# Side-chain requirements of a minibinder against a TNase-like domain

A surface that mixes charged groups with exposed aromatic rings poses a difficult problem, because a binder must cover the nonpolar atoms without stripping water from charges that it cannot pair. The target here, a TNase-like domain-containing protein from Phenylobacterium, presents such a surface to a minibinder of 64 residues and three helices. All structures and effects described here are computed predictions, plausible but untested by experiment.

Target sequence: MGPQLTRDISAAAPSPPPLAGAGRPIDGDTFALGAARIRLWGIDAPEADTRLGRDATRLMATVLAQGPVSCEDTGGRSHDRIVARCDDASGRDLAERMVAAGLAVDWPKFSRGRYAAAEAQARRAGLGVHAPSPDEAFPAG

Starting binder: DDMDEDKRRQRRRIRRLVRRYVAAGKSLREALRLAREAMGDEDTSWFDYRFRVAFERERARRAA

This is the structural model for those sequences.
Amino acid sequence: MGPQLTRDISAAAPSPPPLAGAGRPIDGDTFALGAARIRLWGIDAPEADTRLGRDATRLMATVLAQGPVSCEDTGGRSHDRIVARCDDASGRDLAERMVAAGLAVDWPKFSRGRYAAAEAQARRAGLGVHAPSPDEAFPAG
Amino acid sequence: DDMDEDKRRQRRRIRRLVRRYVAAGKSLREALRLAREAMGDEDTSWFDYRFRVAFERERARRAA
Repeated sequence: MGPQLTRDISAAAPSPPPLAGAGRPIDGDTFALGAARIRLWGIDAPEADTRLGRDATRLMATVLAQGPVSCEDTGGRSHDRIVARCDDASGRDLAERMVAAGLAVDWPKFSRGRYAAAEAQARRAGLGVHAPSPDEAFPAG
Repeated sequence: DDMDEDKRRQRRRIRRLVRRYVAAGKSLREALRLAREAMGDEDTSWFDYRFRVAFERERARRAA
């Protein structure tokens, strides 16, 4: 029965707003979201100045171009970056996509093995970092 | 911060082992096996990948 307008004040102190919107690629585990820089939690991507690192950046760019992302701030920080778990426009875990493509590796010390299954699949398929002789690692003698 | 600190620590350890094994003329396969033993029983794609990159860079540096 009571007036609904008095309830609006309680809604004015909600959870922190989600980190969401159009992302701009920086490298395989980092992208810009508005004024923030997002570091994907629990994974590590090849260095940007390597062939695999450039491939990782291209995949990130492709995924970000598909639509807005939605991130959950873990509370962690990496330099000036927010360490976050993010879903792409399709609702898929963005870090998992990078690991499944072999363009990032699971980092179990921090992820507690969250991406182990995706990594096992990429390893079995010999993708990216898991290839027996990536072009950048060992030129044949 | 915790990720950054861990990455810096592991990078220094990897670089130290890589310089030793490249100077000793070890193959990548042998060097990686020895490095894993020296680092304990943690076997991860993260370590393998980082070690391989460092090893190739050090070998290229010495060949120049």

Each mutant is made from, and compared with, the reference, meaning the best design so far. Mutations always refer to the binder.

## Helices 1 and 3 along the target surface

The mutation p.Glu56Lys reverses a charge in helix 3, where Glu56 has no steady contact with the target. Predicted stability is essentially unchanged, and the starting design remains the reference. Lys56 finds no partner either, which probably explains the indifference, although binder Ser45 now rests against target Glu119.

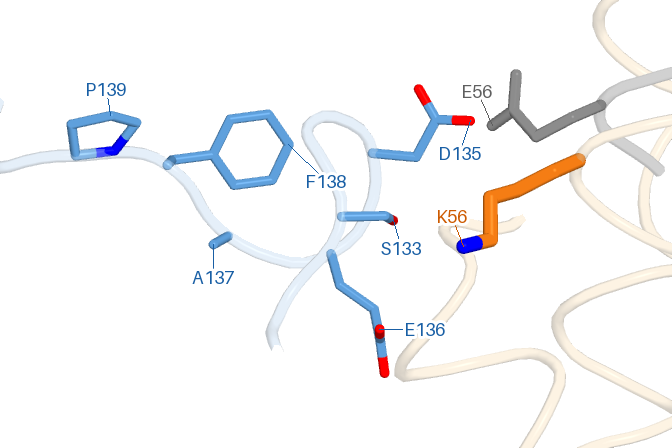
The site of p.Glu56Lys, with the old side chain in gray, the new one in orange and target residues, including Asp135 and Glu136, in blue. In every panel, a dashed line is a polar contact in that particular model; the text counts only contacts that most of the models share.

In helix 1, p.Asp6Glu/p.Lys7Val changes two neighbours. Asp6 lies against target Lys109 and Phe110, forming a salt bridge with the lysine, while Lys7 pairs with target Asp44 and Glu47, touches Trp107 and sits near the like charge of Arg39. The mutant is predicted to be neutral and is set aside. Glu6 trades its salt bridge for contact with target Trp107, and Val7 retains only that ring. Opposing effects may cancel, but this mutant cannot separate them.

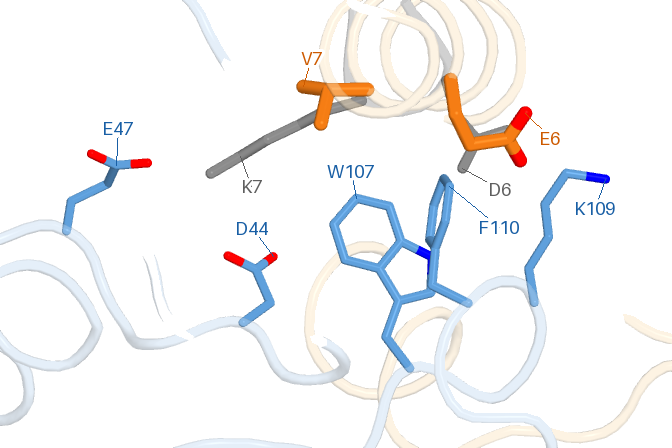
The mutations p.Asp6Glu/p.Lys7Val beside target Asp44, Glu47, Trp107, Lys109 and Phe110.

With p.Phe55Asp, an acid replaces a helix 3 ring that has no lasting target contact. The change is predicted to destabilize the complex, and the binder cannot be placed reliably. Contacts do not explain this loss; aspartate, a poor helix former, may disturb the binder's own fold.

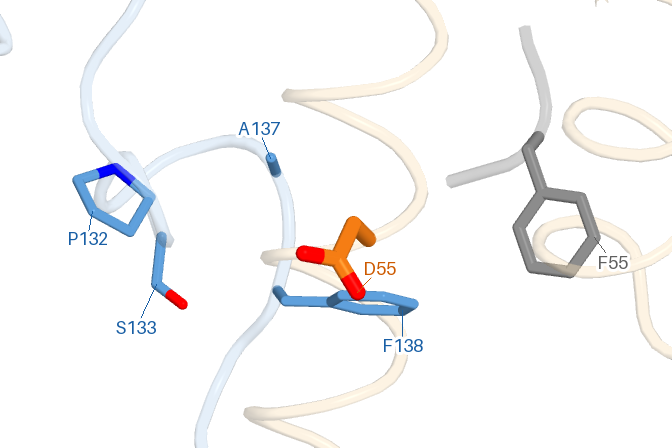
The p.Phe55Asp mutant laid onto the reference pose, near target Pro132 and Phe138.

Ser45, early in helix 3, hydrogen-bonds to target Glu119 and Arg123, and p.Ser45Ile exchanges it for a branched hydrocarbon. The result is a predicted loss, with an uncertain binding geometry. Isoleucine lacks the hydroxyl and may crowd these charged partners.

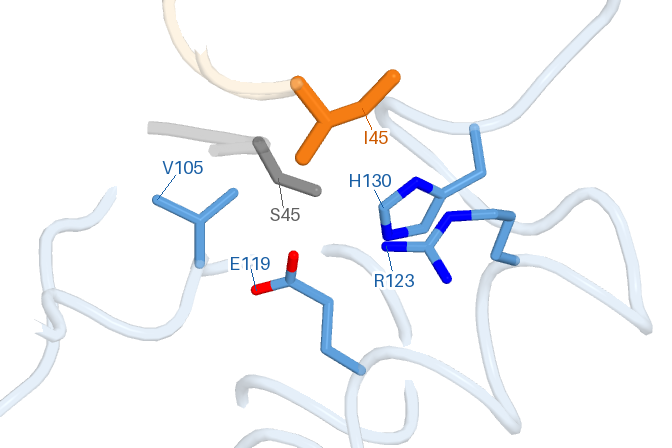
The site of p.Ser45Ile among target Val105, Glu119, Arg123 and His130.

The mutation p.Arg59Lys alters a helix 3 residue that has no regular partner on the target. No appreciable change is predicted. Lys59 merely grazes target Pro139, apparently too lightly to matter.

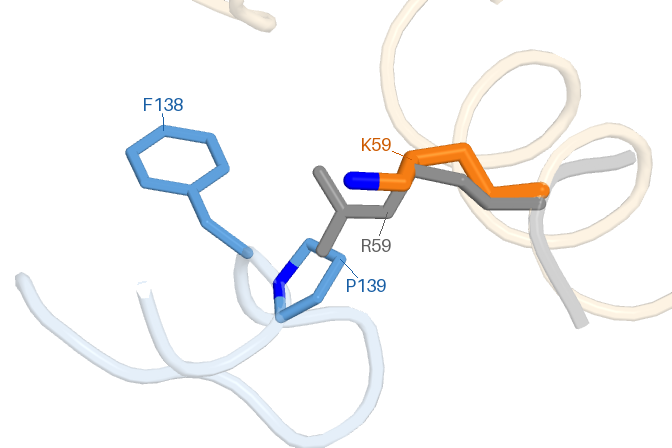
The mutation p.Arg59Lys near target Phe138 and Pro139.

In p.Ser45Leu, leucine replaces the serine bonded to target Glu119 and Arg123. This is predicted to destabilize the complex, and no dependable pose emerges. Since leucine suits helices well, the problem it shares with isoleucine is probably bulk or lost hydrogen bonding.

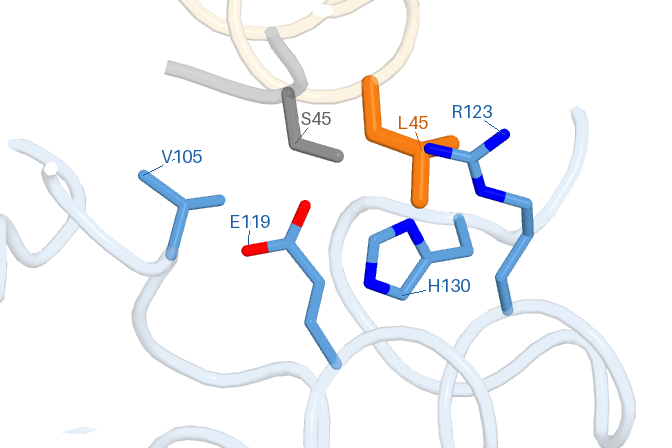
The site of p.Ser45Leu beside target Glu119 and Arg123.

Arg52 of helix 3 hydrogen-bonds to the backbone of target Val129, and p.Arg52Phe puts an aromatic ring in its place. A large predicted loss follows, leaving the binder's position unresolved. The site may need a long, flexible hydrogen-bond donor, a role phenylalanine cannot fill.

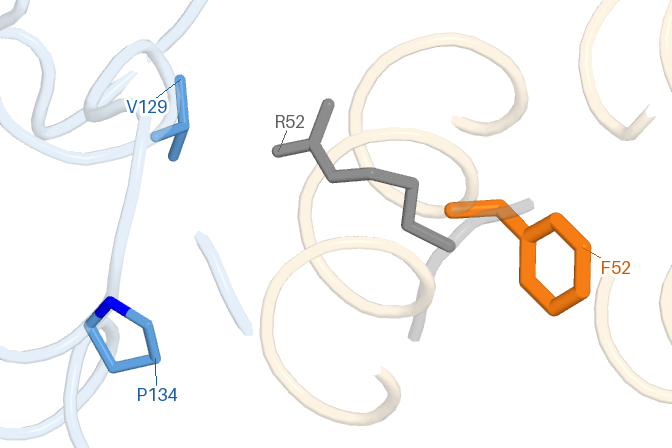
The mutation p.Arg52Phe with target Val129 and Pro134.

The mutation p.Arg50Tyr replaces a helix 3 arginine that forms salt bridges with target Asp44 and Glu47 and a hydrogen bond to the Ala45 backbone. The modelled complex is about as stable as before, so the reference stands. Tyr50 only brushes target Glu47, suggesting that the arginine's bonds bring little net benefit, perhaps because they barely repay the cost of shedding water.

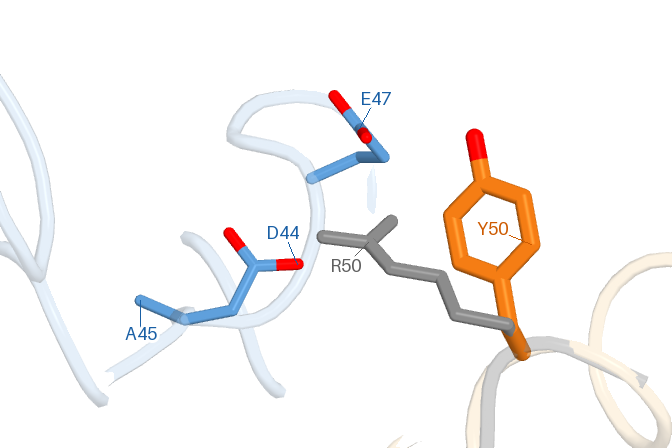
The site of p.Arg50Tyr facing target Asp44, Ala45 and Glu47.

## The amino-terminal end of the binder

In helix 1, p.Asp4Pro/p.Arg8Lys replaces Asp4, which lies against target Ser78 and His79 and hydrogen-bonds to the serine and the histidine backbone, together with Arg8, which just reaches His79. The pair is predicted to destabilize the complex severely, and its new contacts cannot be assigned. Proline is the likelier cause, having neither a carboxylate nor a backbone NH, but neither mutation is tested alone.

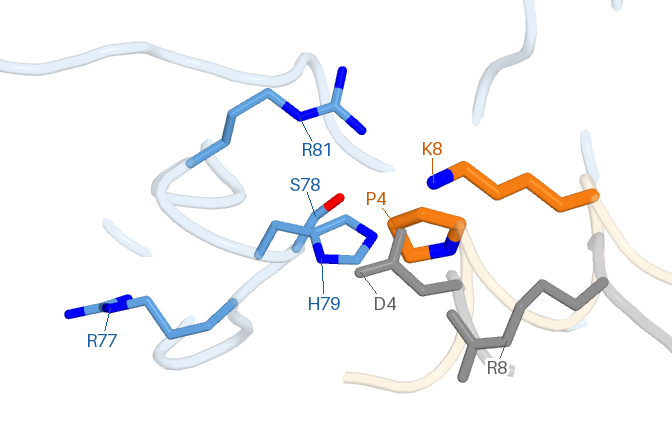
The mutations p.Asp4Pro/p.Arg8Lys near target Arg77, Ser78, His79 and Arg81.

Asp2, in the loop before helix 1, leans on target Phe110, and p.Asp2Phe makes it aromatic. The prediction is neither gain nor loss. Phe2 meets the same ring, and binder Ser45 adds contact with target Glu119. Position 2 may be too exposed to profit from a larger nonpolar surface.

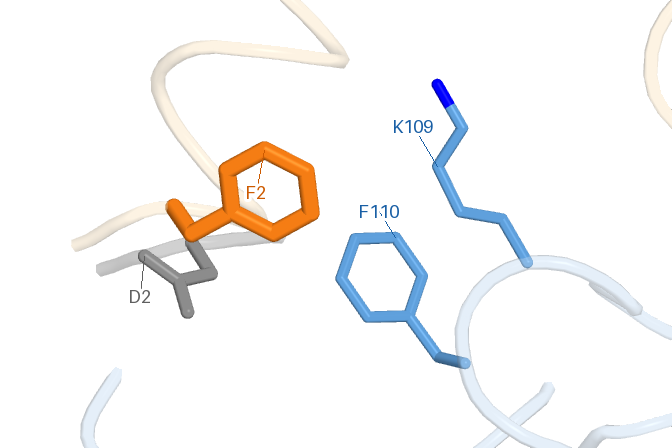
The mutation p.Asp2Phe beside target Lys109 and Phe110.

On its own, p.Asp6Glu lengthens the acid that pairs with target Lys109 and touches Phe110. It is predicted to stabilize the complex, and this mutant becomes the reference. Glu6 touches both residues without the salt bridge; elsewhere, binder Ser45 settles against target Glu119 and binder Arg11 loses its bridge to target Glu47. These contacts offer no clear explanation, though glutamate's greater helix propensity may contribute. Comparison with the neutral double mutant suggests that p.Lys7Val cancels this benefit.

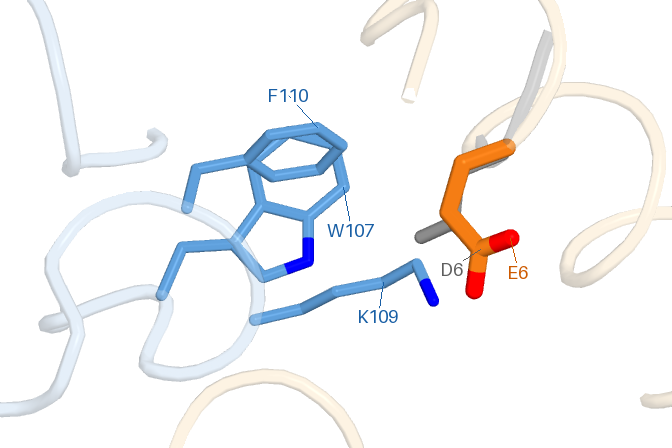
The site of p.Asp6Glu with target Trp107, Lys109 and Phe110.

## Around the target's acidic loop

The mutation p.Arg50Trp substitutes an indole for the arginine paired with target Asp44 and Glu47. It brings a predicted gain and is carried forward. Trp50 lies against both acids and hydrogen-bonds to Asp44, while binder Arg11 regains target Glu47 and binder Asp43 meets target Pro108. Tryptophan appears to combine broad contact with a well-placed donor, which tyrosine does not achieve here.

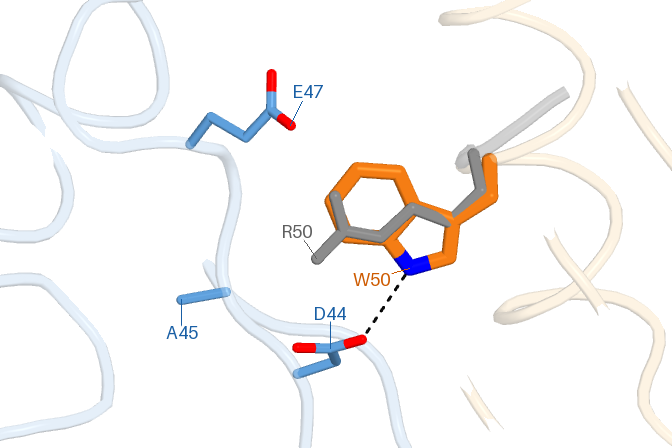
The mutation p.Arg50Trp against target Asp44, Ala45 and Glu47.

In p.Arg11Leu/p.Asp43Tyr, the helix 1 arginine bridging to target Glu47 changes along with the loop aspartate touching target Pro108. Together they are predicted to stabilize the complex, and both enter the reference. Neither new side chain holds a steady target contact; binder Thr44 takes up target Pro108, and binder Ser45 loses its bond to target Arg123. The benefit may arise within the binder and cannot be assigned to either mutation.

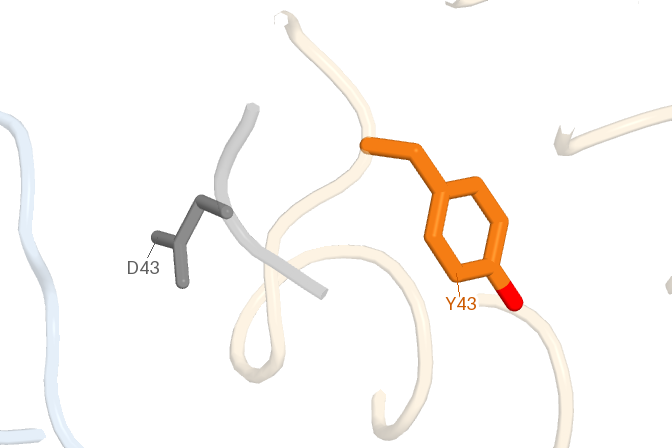
The site of p.Asp43Tyr, with the old binder laid onto the new pose and no target residue close enough to be drawn.

## The aromatic patch and the helix 2 edge

The reversion p.Glu6Asp shortens a side chain that now touches target Trp107, Lys109 and Phe110. Predicted stability hardly moves, and Glu6 stays. Asp6 recovers the Lys109 salt bridge but gives up Trp107, and binder Asp4 no longer packs against target His79. Glutamate's advantage therefore seems to depend on the surrounding sequence.

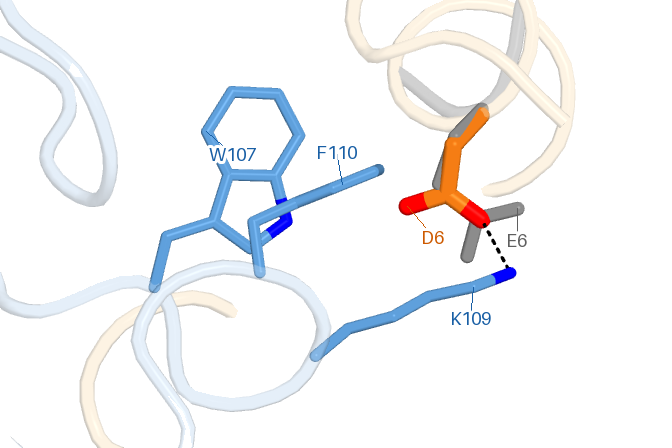
The mutation p.Glu6Asp beside target Trp107, Lys109 and Phe110.

The mutant p.Lys7Glu/p.Leu28Gln alters Lys7, which pairs with target Asp44 and lies on Trp107, and Leu28 of helix 2, which contacts target Asp135. The predicted loss is large, with no trustworthy arrangement of the two chains. Repulsion between Glu7 and target Asp44 is a plausible cause, although Gln28 could also contribute.

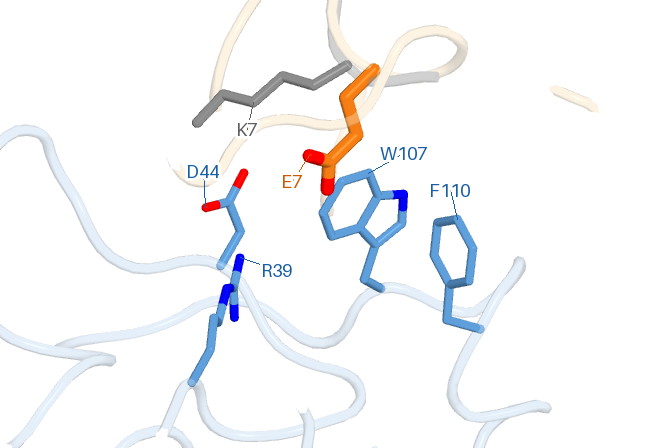
The site of p.Lys7Glu, with the mutant laid onto the reference pose near target Arg39, Asp44, Trp107 and Phe110.

With p.Asp2Pro, proline replaces a loop residue that now only skims target Phe110. The mutation is predicted to destabilize the complex. Pro2 touches that ring just as lightly, and binder Asp1 gains contact with target Arg77 and Ser78, but binder Asp4 loses both its packing and its hydrogen bond with target His79. A stiffer terminus may pull Asp4 out of position.

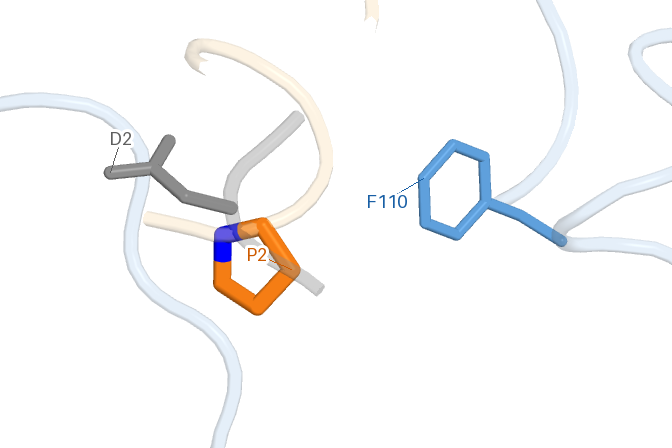
The mutation p.Asp2Pro near target Phe110.

Arg29 in helix 2 hydrogen-bonds to the backbone of target Asp135, and p.Arg29Pro exchanges it for proline. The predicted effect is neutral, leaving the reference in place. Pro29 has no persistent target contact, but binder Arg52 regains its bond to the backbone of target Val129, which may compensate.

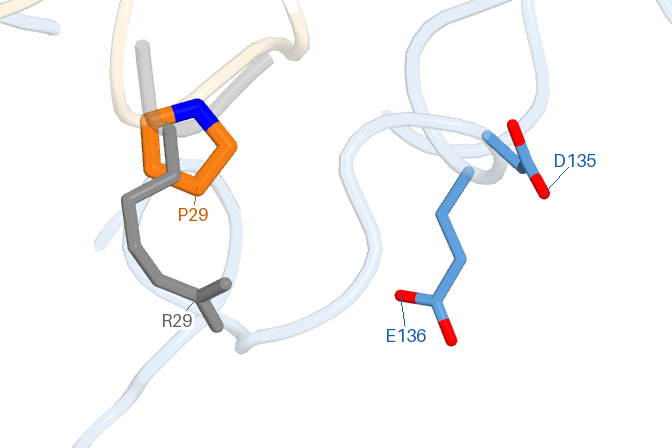
The site of p.Arg29Pro beside target Asp135 and Glu136.

## The interface as a whole

The best design carries p.Asp6Glu/p.Arg11Leu/p.Asp43Tyr/p.Arg50Trp. It shows a large predicted gain over the start, and its interface is modelled with confidence.

Final binder: DDMDEEKRRQLRRIRRLVRRYVAAGKSLREALRLAREAMGDEYTSWFDYWFRVAFERERARRAA

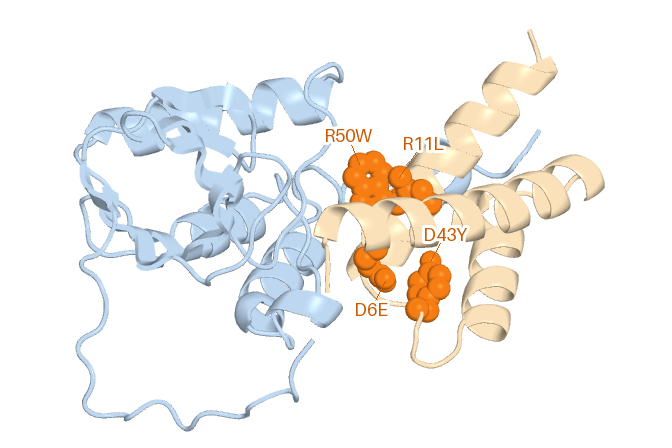
The final complex, with the target in pale blue, the binder in pale orange and side chains that differ from the start as orange spheres.

The predictions favor a nonpolar centre bordered by specific polar contacts. Binder Met3 covers target Arg39, Val83, Trp107 and Phe110; binder Trp46 lies on target Val105 and Trp107 and bonds to Asp44; and binder Tyr49 meets target Pro46, Val105 and Val129. These three positions are never varied, so their importance is inferred from the structure alone.

Around them, the favored residues are tryptophan at position 50 and lysine at 7, both engaging target Asp44, an aspartate at 4 for target Ser78 and His79, and an acid at 6 beside target Lys109. Position 45 suits a small hydroxyl side chain, which bonds to target Glu119 and the Asp106 backbone. Position 52 suits arginine, which pairs with target Glu136 in the final complex. Positions 29, 56 and 59 tolerate the substitutions tried.

The predictions disfavor bulky hydrocarbons at 45, phenylalanine at 52, aspartate at 55 and proline at 2. Proline at 4 and an acid at 7 are also suspect, although that evidence comes only from double mutants.